The binder covered an exposed β-strand of a corrinoid adenosyltransferase from unclassified Mycoplasmatota, along with parts of the neighboring helices. All structures and binding outcomes here were computational predictions, not assay results.

Target sequence: MKIYTKKGDSGETDLLVRRVKKNDLHIEVNGQIDEVMATILVAKQHINDQKTLEILDQIHYTFYQMAYEIALDDINQCKVFEKDVDFLENEIDSMDEKLEKLTKFIQLDENPAQAWLNMCRVKSRALERVLVELDSHKKINPYTLKYVNRLSDFFFTLGRSH

Starting minibinder, the first baseline: SEMDRVLKLHPEIGEEIDRQLEEVLTDDSGDDDFVIEIHVNIGKYVMNVTIDPNGDGTVTETITLSRKITGKSETVTITLPKLKKGQ

The binder's first strand paired with target residues Asp14 to Val20 through backbone hydrogen bonds, while its second helix lay against target Tyr4, Leu15 and Val17.

## Design 1: positions 20 and 38

With p.Gln20Lys and p.Ile38Asn, the binder was predicted to bind worse. Gln20 had hydrogen-bonded to target Tyr4, and Ile38 had rested against target Leu15 and Val17. The variant could not be placed reliably, but polar asparagine plausibly suited that hydrophobic patch poorly.

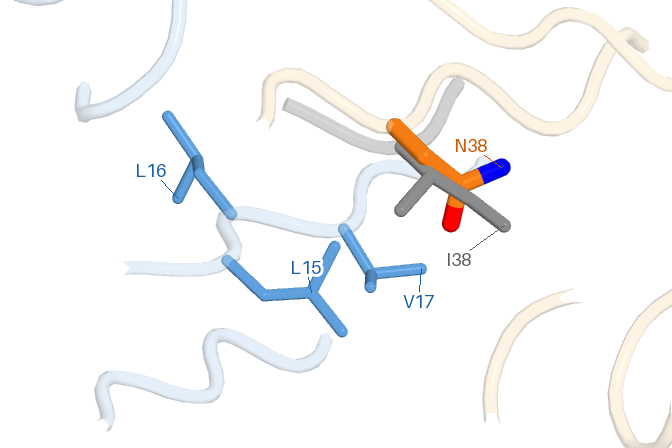
The p.Ile38Asn substitution beside target Leu15, Leu16 and Val17, with the old side chain gray, the new one orange and target residues blue. Throughout, dashed lines are the polar contacts of just the one model drawn; only those that persist from model to model count as bonds in the text.

## Design 2: positions 34, 41 and 69

Predicted binding was essentially unchanged by p.Phe34Ile, p.Asn41Met and p.Ile69Lys. Ile34 still touched target Arg19 and added Lys21. Met41 kept the backbone bond to target Asp14 and reached Tyr68, while position 69 remained peripheral. The extra contacts brought no evident gain.

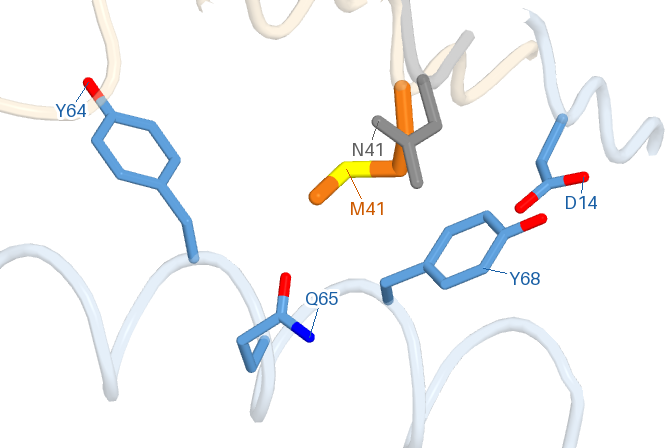
The p.Asn41Met substitution with target Asp14, Tyr64, Gln65 and Tyr68.

## Design 3: positions 15, 39 and 44

Combining p.Glu15Arg, p.His39Glu and p.Lys44Asn was computed to be about neutral. Glu39 retained the backbone bond to target Leu16 but gave up histidine's packing against Leu16 and Ala71, suggesting that this packing had contributed little. The other two positions hardly met the target.

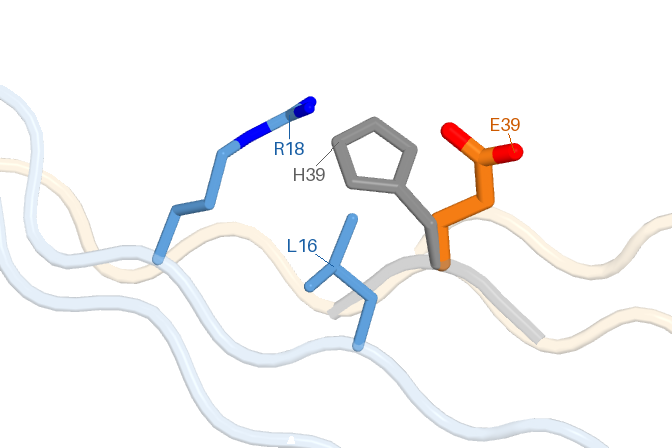
The p.His39Glu substitution near target Leu16 and Arg18, with the old binder overlaid on the new pose.

## Design 4: positions 32 and 37

The pair p.Asp32Glu and p.Glu37Gln was expected neither to help nor to hurt. Both positions kept their backbone bonds, to target Lys22 and Arg18 respectively. Gln37 lacked glutamate's salt bridge to Arg18 and hydrogen bond to target Asn30, so these seemed dispensable.

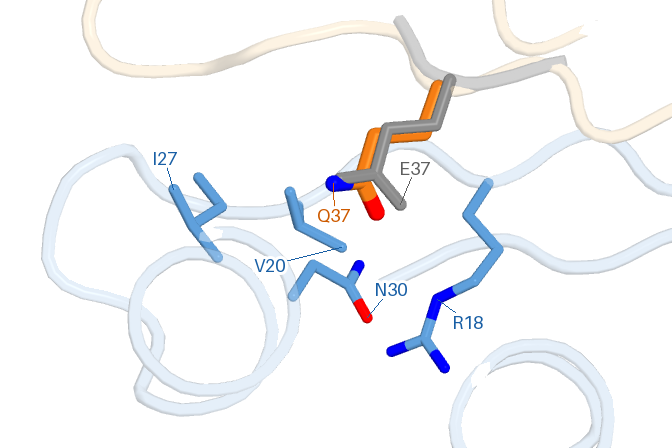
The p.Glu37Gln substitution among target Arg18, Val20, Ile27 and Asn30.

## Design 5: positions 35 and 37

Predicted binding was reduced by p.Val35Glu with p.Glu37Pro, and no dependable pose emerged. The original residues had paired with the backbone of target Val20 and Arg18. Proline has no amide hydrogen to donate and probably disrupted that pairing, though Glu35 may have contributed.

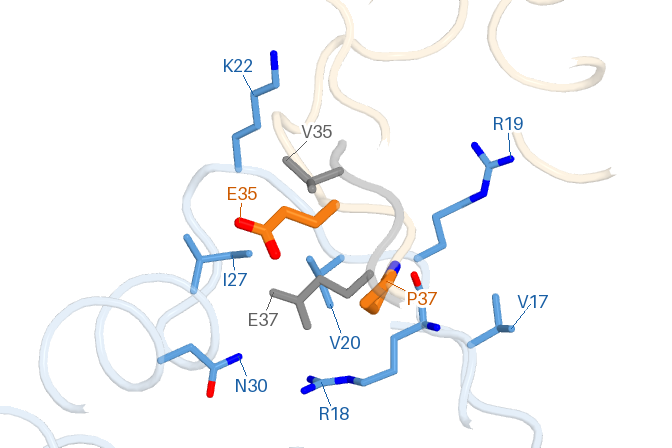
The p.Glu37Pro and p.Val35Glu substitutions, overlaid on the earlier pose, beside target Arg18, Val20 and Lys22.

## Design 6: positions 10, 38 and 70

A design carrying p.His10Leu, p.Ile38His and p.Thr70Asn was predicted to bind worse, with its placement uncertain. His10 had touched target Thr13, and Thr70 had been marginal. As in design 1, a more polar residue replaced Ile38, hinting that target Leu15 and Val17 preferred a nonpolar partner.

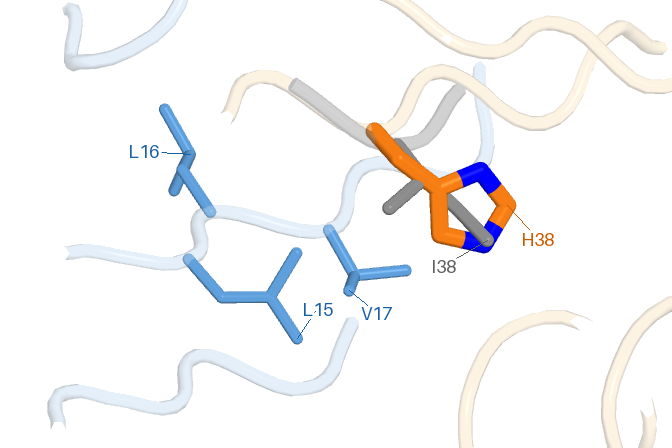
The p.Ile38His substitution next to target Leu15, Leu16 and Val17.

## Design 7: positions 40 and 53

Together, p.Val40Ala and p.Pro53Tyr were computed to be unfavorable. Val40 had leaned on target Leu15, and Pro53's backbone had bonded to target Lys22. Alanine may have covered Leu15 too thinly, but without a trustworthy pose this remained conjecture.

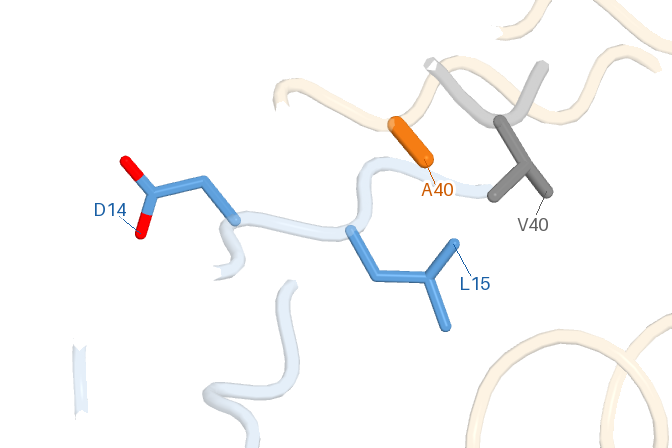
The p.Val40Ala substitution beside target Asp14 and Leu15.

## Design 8: positions 69 and 70

After p.Ile69Arg and p.Thr70Tyr, predicted binding stayed about level. The old loop residues had only grazed the target, and their replacements merely brushed target Lys44 and Asp57, probably too lightly to matter.

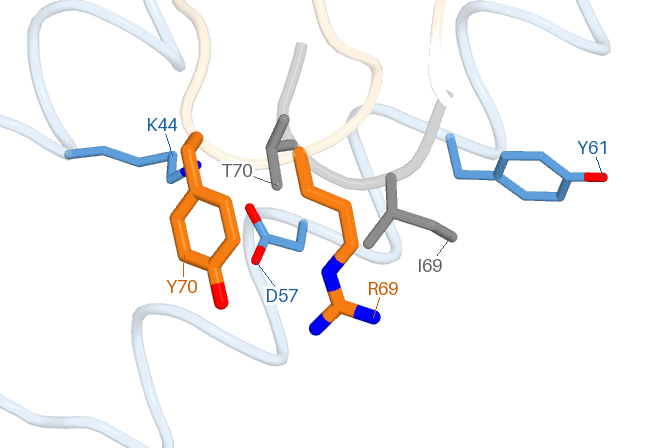
The p.Ile69Arg and p.Thr70Tyr substitutions near target Lys44, Asp57 and Tyr61.

## Design 9: positions 37 and 39

With p.Glu37Leu and p.His39Phe, the binder was predicted to bind far better, and this became the baseline. Both backbone pairings survived. Leu37 exchanged glutamate's polar contacts for packing against target Ile27, while keeping Val20. Phe39 extended histidine's contacts with target Leu16 and Ala71 to Ala67 and Tyr68. Binder Ile13 also reached target Leu15. Burying more nonpolar surface likely explained the gain, although the two substitutions were not separated.

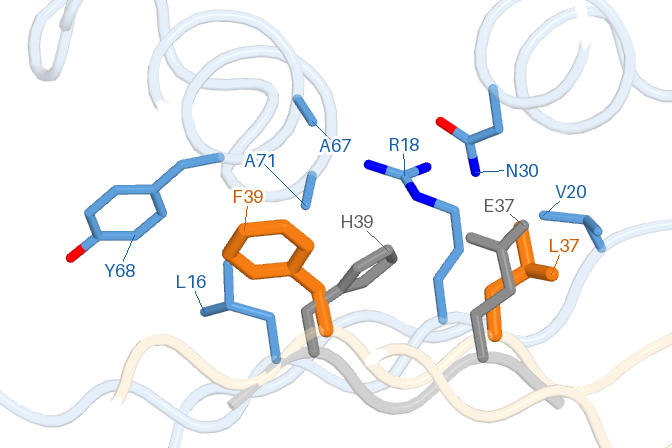
The p.Glu37Leu and p.His39Phe substitutions among target Leu16, Val20, Ala67, Tyr68 and Ala71.

## Design 10: positions 16 and 19

The substitutions p.Glu16Asp and p.Arg19Leu were expected to hurt greatly. The shorter Asp16 traded a hydrogen bond to target Tyr4 for a salt bridge to Lys6, and binder Ile13 lost target Leu15. Position 19 had no lasting contact before or after. The helix may have shifted, but the contacts only partly explained so large a drop.

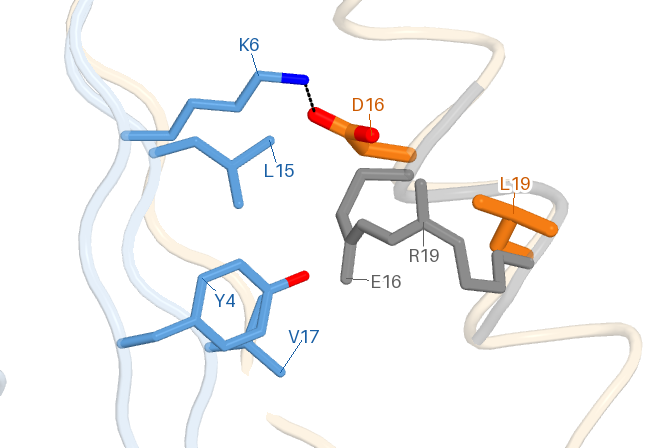
The p.Glu16Asp and p.Arg19Leu substitutions with target Tyr4, Lys6, Leu15 and Val17.

## Design 11: positions 39 and 41

Predicted binding was sharply reduced by p.Phe39Ile and p.Asn41Arg. Of phenylalanine's packing partners, Ile39 kept only target Tyr68. Arg41 gained a salt bridge to target Asp14 and a hydrogen bond to Tyr64, but approached the likewise positive Lys79. Lost ring packing, charge repulsion or both could have been responsible.

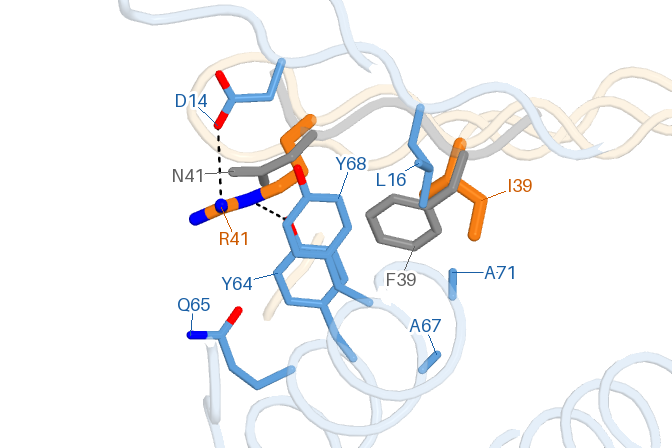
The p.Phe39Ile and p.Asn41Arg substitutions among target Asp14, Leu16, Tyr64, Ala67, Tyr68 and Ala71.

## Design 12: positions 13, 34 and 46

The combination of p.Ile13Met, p.Phe34Gln and p.Val46Met was computed to be strongly unfavorable. Met13 added target Thr13 to its Leu15 contact, position 34 moved from target Arg19 to Val20, and Met46 stayed on target Tyr64. Binder Phe39 lost target Ala67, but no clear cause emerged.

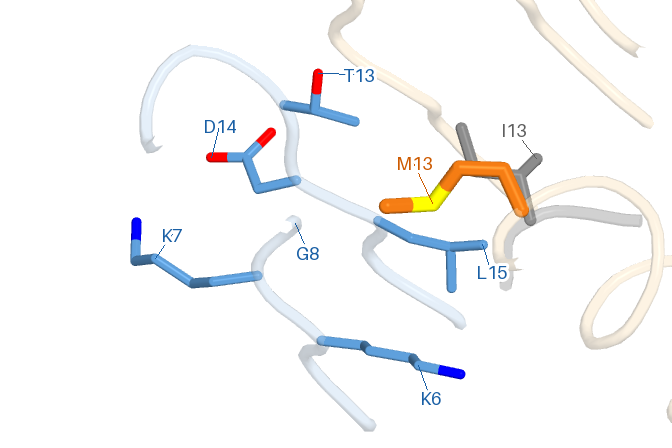
The p.Ile13Met substitution near target Lys6, Thr13 and Leu15.

## Design 13: positions 7, 34 and 36

Predicted binding was improved by p.Leu7Phe, p.Phe34Lys and p.Ile36Val, and all three entered the baseline. Lys34 lay against target Val20 and Lys21 instead of Arg19, Val36 kept Arg19, and position 7 had no persistent contact. Binder Glu12 and Gln20 gained hydrogen bonds to target Tyr4 and Arg19 respectively, so the benefit may have been indirect.

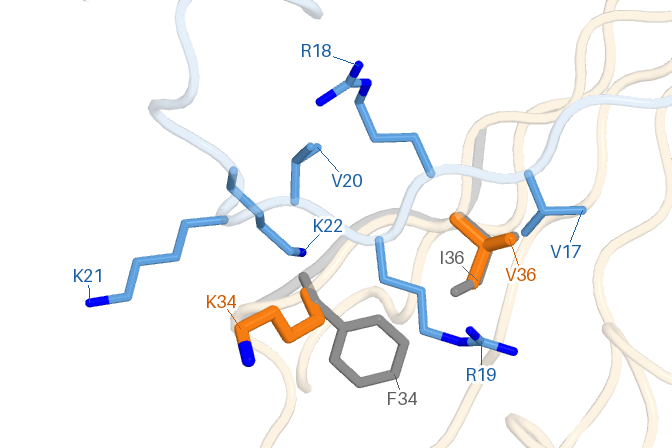
The p.Phe34Lys and p.Ile36Val substitutions beside target Arg19, Val20 and Lys21.

## Design 14: positions 40 and 68

Adding p.Val40Lys and p.Lys68Tyr gave a design predicted to bind much worse, with no reliable placement. Val40 had covered target Leu15, and Lys68 had lain against target Tyr61 and Tyr64. A charge beside leucine was plausibly costly. With design 7, this suggested a need for nonpolar bulk at position 40.

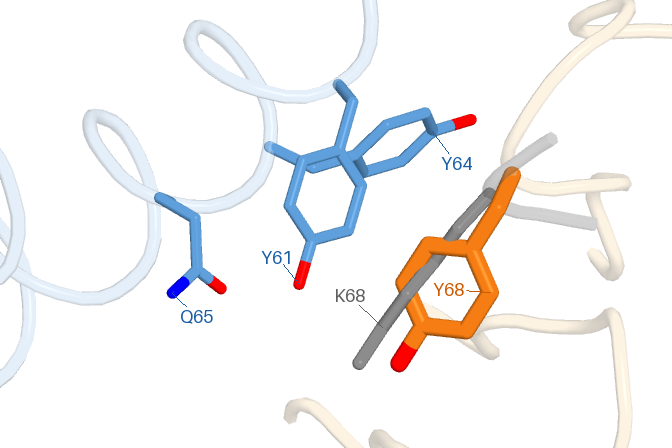
The p.Lys68Tyr substitution near target Tyr61, Tyr64 and Gln65.

## Design 15: positions 34 and 53

The pair p.Lys34Val and p.Pro53Asn was expected to help and was carried into the baseline. Val34 restored contact with target Arg19, and Asn53 preserved the backbone bond to target Lys22. Binder Asp33 gained target Lys21, and Leu37 reached target His26. Valine favors strands and removed a positive charge from a basic neighborhood, which may have contributed.

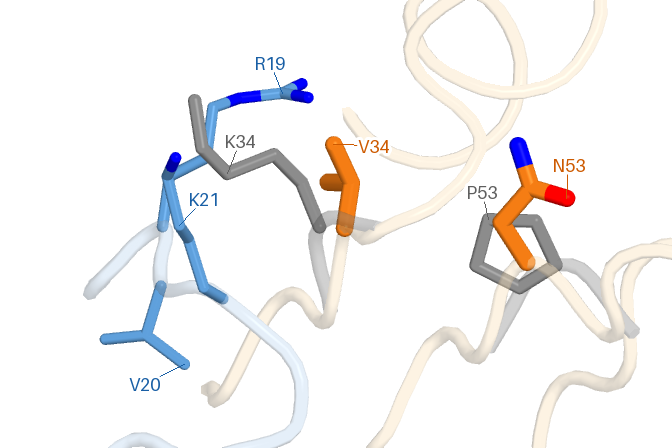
The p.Lys34Val and p.Pro53Asn substitutions with target Arg19, Val20 and Lys21.

## Design 16: positions 12 and 68

Finally, p.Glu12Met and p.Lys68Ser were computed to be highly unfavorable. Met12 lost target Tyr4 and placed no negative charge beside Lys6. The short Ser68 kept target Tyr61 but lost Tyr64, and binder Ile13 left target Leu15. Thinner packing at both sites was a plausible cause.

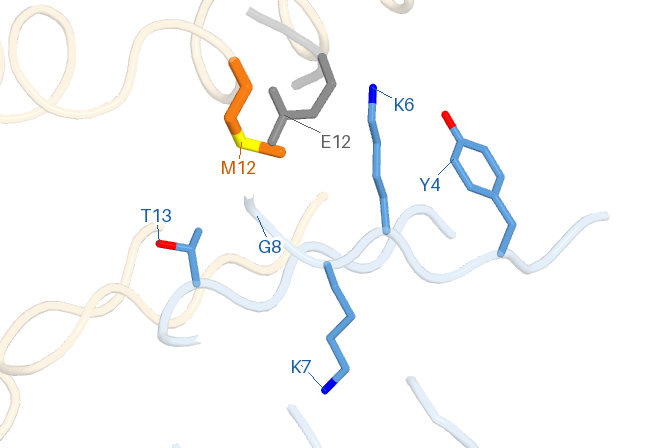
The p.Glu12Met substitution near target Tyr4, Lys6 and Gly8.

## What the predictions favored

Design 15 was the best overall, predicted to bind far better than the start through a confidently modelled interface. It carried p.Leu7Phe, p.Phe34Val, p.Ile36Val, p.Glu37Leu, p.His39Phe and p.Pro53Asn.

Final sequence: SEMDRVFKLHPEIGEEIDRQLEEVLTDDSGDDDVVVLIFVNIGKYVMNVTIDNNGDGTVTETITLSRKITGKSETVTITLPKLKKGQ

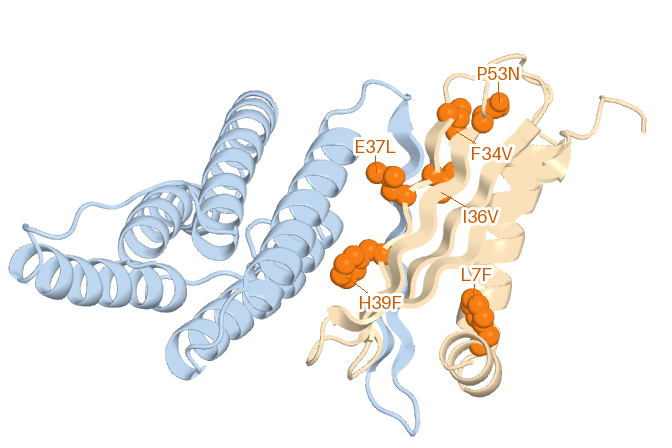
The final complex, with the target pale blue, the binder pale orange and side chains that differ from the start as orange spheres.

The predictions favored an unbroken strand pairing binder positions 35, 37, 39 and 41 with target Val20, Arg18, Leu16 and Asp14, with nonpolar side chains on both faces. On one face, they favored aliphatic Leu37 against target Val20, His26 and Ile27, and aromatic Phe39 against target Leu16, Ala67, Tyr68 and Ala71. On the other, binder Ile13, Ile38 and Val40 covered target Leu15. At the margins, they supported keeping binder Glu12 and Glu16 near the target's N-terminal segment and the long Lys68 across target Tyr61 and Tyr64, while position 34 accepted varied side chains.

Proline at 37, polar residues at 38, and small or charged residues at 40 appeared best avoided, although each was tried alongside other substitutions. Overall, predicted binding followed hydrophobic coverage more closely than added salt bridges.